Fitting a nanobody to a polar site on pyridoxal phosphate homeostasis protein

The chemical problem at this site on pyridoxal phosphate homeostasis protein is that it is rich in charged and polar side chains, which water already solvates well. A binder has to make up for the water it displaces with well-placed hydrogen bonds and close packing. All structures and binding effects described here come from computation, and none has been measured.

Target sequence: MVLERLSEIQRRIEQAAQRCDRDPSKVELMAVVKYAATEDVRTLLRSGRLRFCAESRVQDAQRRRAELGEDAGKASWRFIGHLQTNKARAAAELFDSIDSVDSLKLARALDKQLADAGAQKKVLLQVKLSSRETQSGILPEELDAFKAALRETPRLKPCGMMAILPMIEPVEAVRPFCKEFKKIFDRHFPEDSIPERFLSAGMSRDYEIAVEEGANLLRIGTALFEG

Starting nanobody (VHH): QVQLVESGGGLVQAGGSLRLSCGASGTGFVIFYMGWYRQASGKQRELVASIRSYGSTNYADSVKGRFTISRDNAKNTVYLQMNSLKPEDTAVYYCKALALQGPTSAYYWGQGTQVTVSS

Numbering runs sequentially along each chain rather than following an antibody scheme. In the starting model, the binder's CDR1 lies against the target's S25 and its G48 to R51 loop. CDR2 reaches target residues from Q10 to E28, plus G48 and R49, while CDR3 meets the target's R51, K74 and A75. Each step is compared with the baseline, meaning the best design so far.

The first step makes the replacements L100F and S105G in CDR3, and predicted binding drops. In the baseline, L100 rests against the target's K74 and A75, while S105 lies against the target's R51 and hydrogen bonds to it. The variant has no reliable pose, so its contacts are unknown. Glycine removes the hydroxyl and phenylalanine needs more room than leucine, and either could be responsible. The starting design remains the baseline.

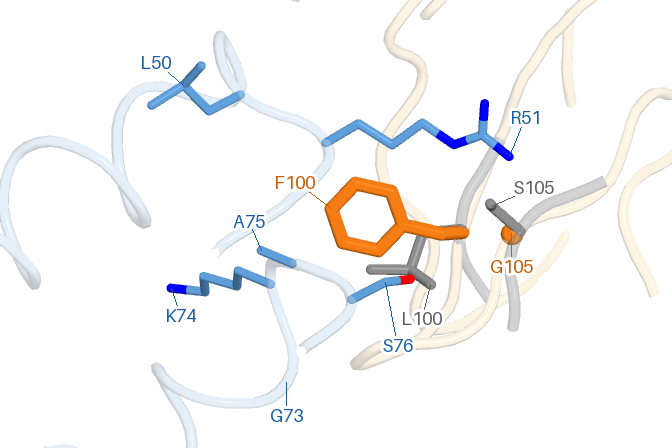
L100F and S105G laid onto the earlier pose near target R51, K74 and A75, with old side chains gray, new ones orange and target residues blue. Here and below, any dashes link polar atoms that lie close in one sampled model; only those that persist from model to model count as bonds in the text.

Next come T57A in CDR2 and S105R in CDR3. What they do, basically, is reduce predicted binding. The binder's T57 has no consistent target contact to lose, but S105R puts a long cation where serine bonds to the target's R51. Charge repulsion is plausible, though the variant cannot be placed with confidence and T57A might affect the loop's shape. Neither is kept.

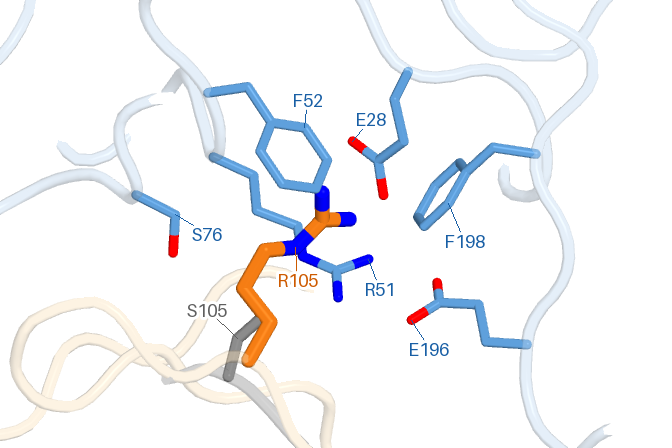
S105R laid onto the earlier pose, with target E28, R51, S76 and E196.

With Y54W alone, in CDR2, the variant is predicted to bind the target more strongly than the baseline. Tyrosine sits against the target's Q10 and R49. Tryptophan keeps that packing and adds a hydrogen bond to the target's E14, and elsewhere the binder's T104 settles against the target's D96. The indole probably suits this spot because it offers both a broad face for long polar side chains to lie on and an NH for a carboxylate. W54 joins the baseline.

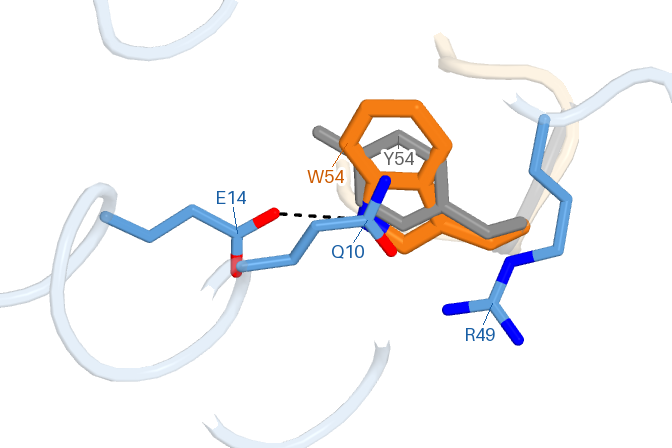
Y54W with target Q10, E14 and R49.

The following step tries W54T, and this variant probably binds the target far worse. No dependable pose emerges. Threonine can donate a hydrogen bond, but it is likely too short to reach the target's E14 or to cover Q10 and R49 as either aromatic ring does. Since this is a single replacement, the loss belongs to binder position 54, where tryptophan stays.

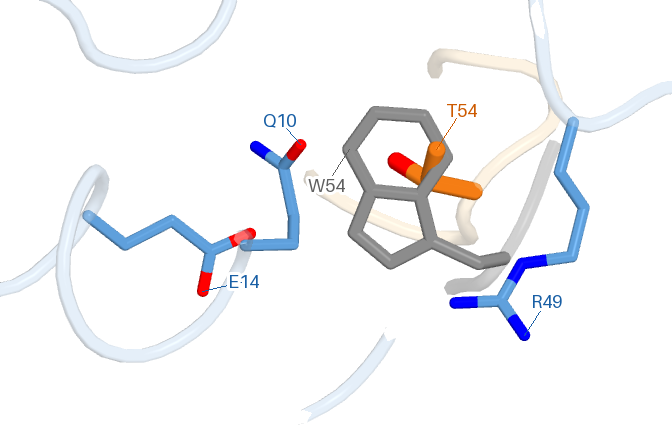
W54T with target Q10, E14 and R49.

S53R in CDR2 plus S105Y in CDR3, set against the baseline, leaves a large predicted advantage to the baseline. The binder's S53 hydrogen bonds to the backbone of the target's G48, and S105 to the target's R51. Such short polar links hold the chains close together, so much larger side chains may simply not fit. The variant's placement is too uncertain to say which matters more, and both serines stay.

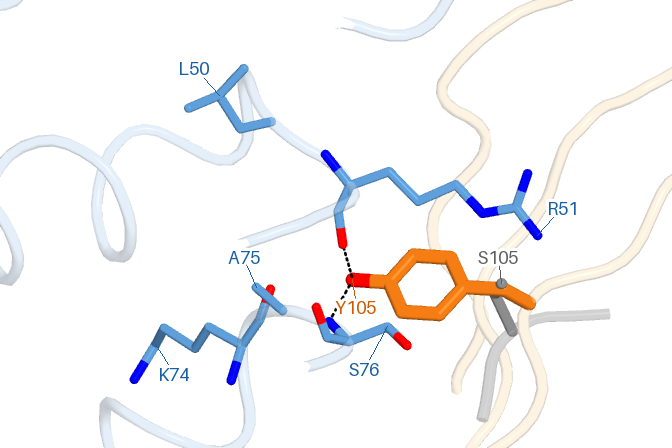
S105Y with target L50, R51, K74, A75 and S76.

Given I31V and Y33R in CDR1, predicted binding falls sharply. The binder's I31 only grazes the target's G48, while Y33 lies against the target's S25. Arginine trades that ring for a flexible, charged chain, which could be costly to bury. The model finds no convincing pose, however, and a contribution from valine cannot be excluded. The baseline is unchanged.

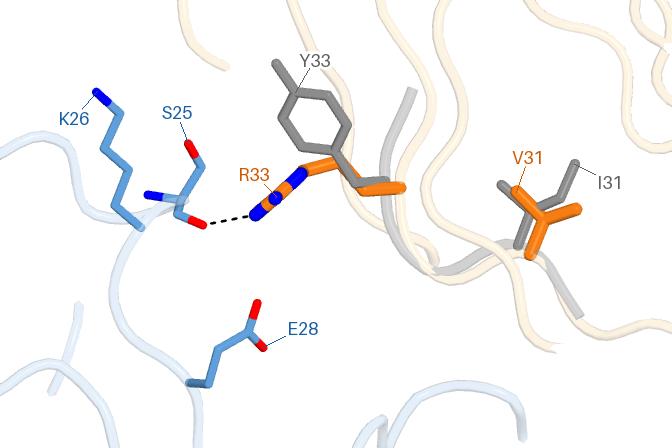
Y33R and I31V with target S25, K26 and E28.

Also in CDR1, the effect of V30W with F32N is to cut predicted binding heavily, leaving no trustworthy pose. In the baseline, V30 touches the target's K74, and F32 lies on the target's L50 and R51. Asparagine gives up the ring's nonpolar surface, while tryptophan may crowd the space beside the lysine. Both replacements are discarded.

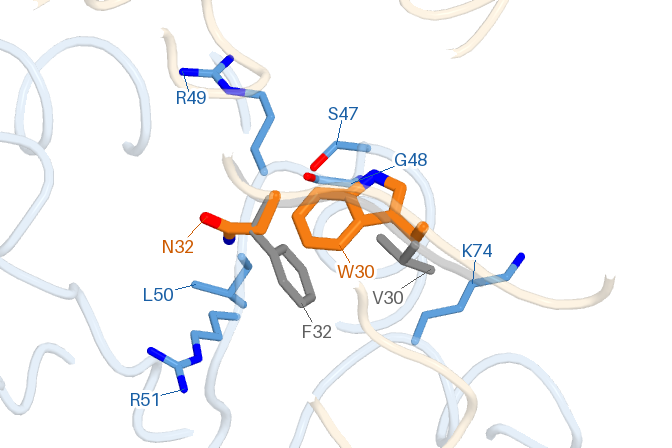
F32N and V30W laid onto the earlier pose, with target G48, L50, R51 and K74.

For F32L in CDR1 with W54Y in CDR2, the prediction is much weaker binding than the baseline's. Returning to tyrosine gives up the tryptophan that bonds to the target's E14, but that is unlikely to be the whole story. This variant differs from the starting design only by F32L, and it lacks the defined pose that design has. I infer that hydrophobicity alone is not enough at binder position 32, and that a flat ring fits the target's L50 and R51 better than a branched chain. The baseline keeps F32 and W54.

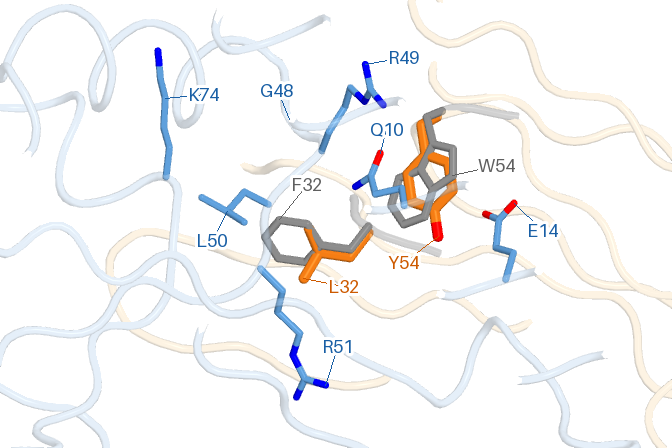
W54Y and F32L laid onto the earlier pose, with target Q10, E14, R49, L50 and R51.

The variant with Y33L in CDR1 and N58F in CDR2 probably binds the target far better. Leucine keeps tyrosine's contact with the target's S25. At binder position 58, asparagine's hydrogen bond to the target's D23 gives way to phenylalanine packing against D23 and P24. Aromatic rings often sit well on proline, and an exposed hydrogen bond may be worth little when water can substitute for it.

Elsewhere, the binder's R52 gains a hydrogen bond to the backbone of the target's P24, and the backbone of the binder's S105 gains one to the target's S76. That suggests a snugger fit across the interface. Neither replacement is tested alone, so the credit goes to the pair, and both enter the baseline.

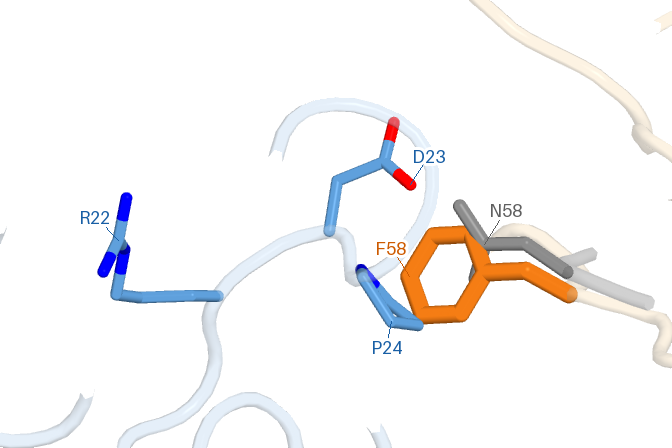
N58F with target R22, D23 and P24.

Comparing V30I in CDR1 plus Y107F in CDR3 with the new baseline, the predicted advantage goes to the variant. In this baseline V30 merely brushes the target's G48, whereas the slightly longer isoleucine packs against the target's K74. The binder's Y107 hardly reaches the target's E196, while phenylalanine rests against it. Both may be using the nonpolar stems of charged side chains, although their separate contributions are unknown. Both are carried forward.

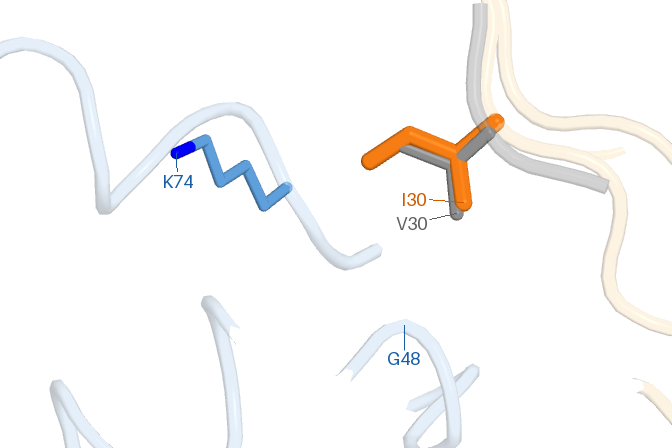
V30I with target G48 and K74.

With F32R in CDR1 and S50R in CDR2, predicted binding drops steeply and the pose becomes uncertain. The binder's F32 covers the target's G48, L50 and R51, so arginine there would bring a positive charge up against R51. The binder's S50 has only a glancing contact with the target's S25, and there may be no room for a long side chain in its place. Neither replacement is kept.

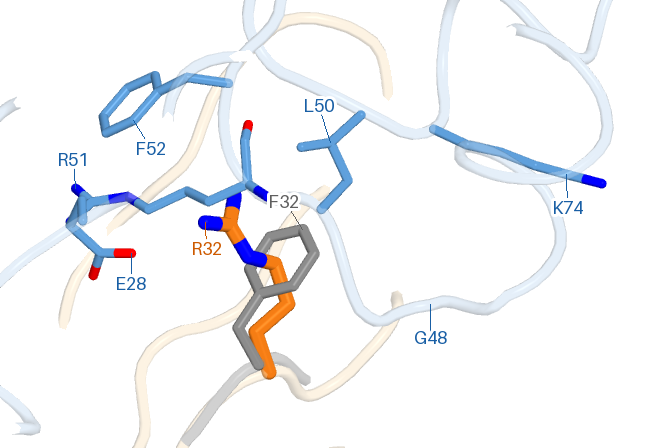
F32R laid onto the earlier pose, with target G48, L50, R51 and K74.

What F32V in CDR1 and S53N in CDR2 do together is greatly reduce expected binding. Valine offers far less surface than phenylalanine to the target's G48, L50 and R51. Asparagine is still polar, but its extra length may spoil the geometry of serine's bond to the G48 backbone. With no reliable pose, the two effects cannot be separated, and the baseline stands.

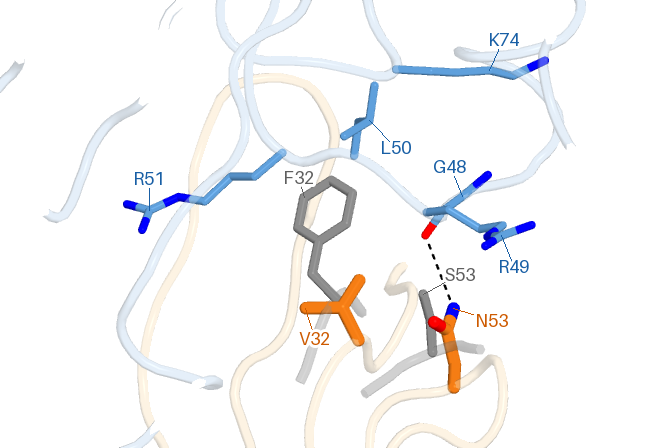
F32V and S53N with target G48, R49, L50 and R51.

The variant carrying S50L and R52E, both in CDR2, is predicted to bind far less strongly than the baseline. The binder's R52 hydrogen bonds to the backbone of the target's P24, S25 and V27, lies against S25 and forms a salt bridge with E28. Glutamate cannot donate those bonds and would face a like charge, which could explain why no credible pose appears. Leucine may add crowding near the target's S25. Both are dropped.

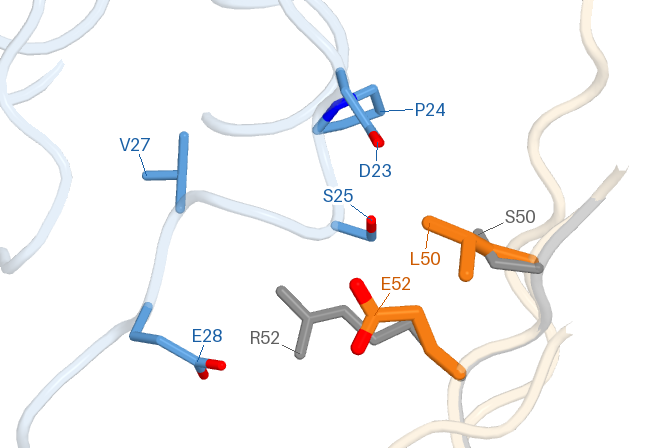
R52E and S50L laid onto the earlier pose, with target P24, S25, V27 and E28.

With R52Y and W54D, also in CDR2, the nanobody probably binds far worse. Tyrosine has neither arginine's charge for the target's E28 nor its spread of donors for the nearby backbone. Aspartate removes the ring from the target's Q10 and R49 and puts an acid near E14. The variant has no well-defined pose, so these explanations are inferred from the baseline, which stays as it is.

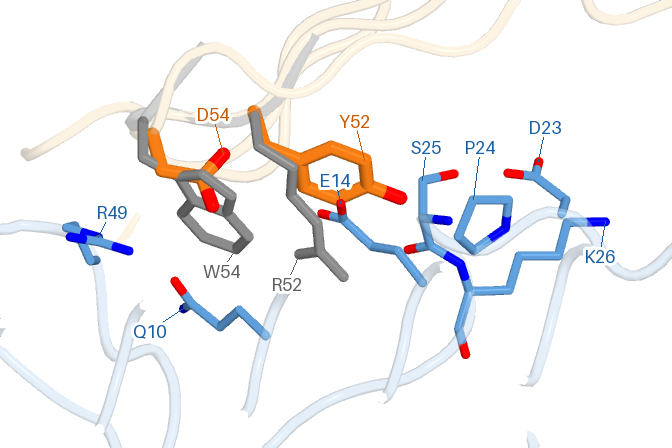
R52Y and W54D laid onto the earlier pose, with target Q10, E14, P24, S25 and R49.

The best design overall carries V30I, Y33L, Y54W, N58F and Y107F. It has a confidently modelled interface and is predicted to bind far better than the starting nanobody.

Final sequence: QVQLVESGGGLVQAGGSLRLSCGASGTGFIIFLMGWYRQASGKQRELVASIRSWGSTFYADSVKGRFTISRDNAKNTVYLQMNSLKPEDTAVYYCKALALQGPTSAFYWGQGTQVTVSS

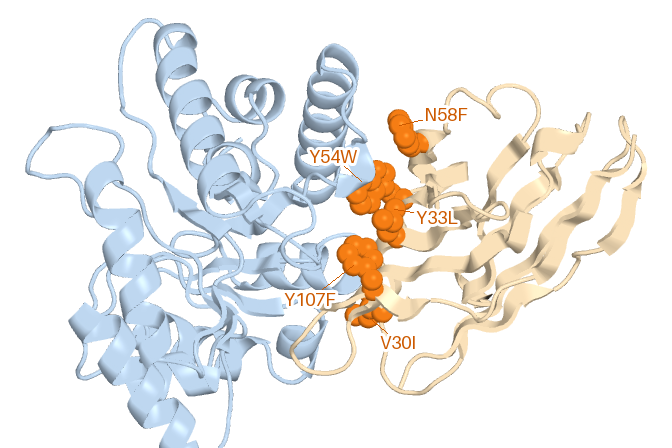
The final complex, with the target pale blue, the binder pale orange and side chains that differ from the start as orange spheres.

For this target, the predictions favor a binder that lays rings and modest hydrophobes over the polar surface while keeping its close hydrogen bonds. The clearest preferences are tryptophan at binder position 54, against the target's Q10, E14 and R49, and phenylalanine at 32, against G48, L50 and R51. The binder's L33 with F58 suits the target's D23 to S25 stretch, and its I30 with F107 suits the target's K74 and E196, each supported only as a pair.

The models also favor keeping arginine at binder position 52 for the target's E28 and neighboring backbone, and small serines at 53 and 105, though these are only ever replaced alongside other changes. The binder's S56, L98, L100, P103 and T104 complete the modelled interface. The things to avoid, on these predictions, are losing the ring at binder position 32 or 54, replacing R52, enlarging the serines at 50, 53 or 105, and adding positive charge beside the target's R51.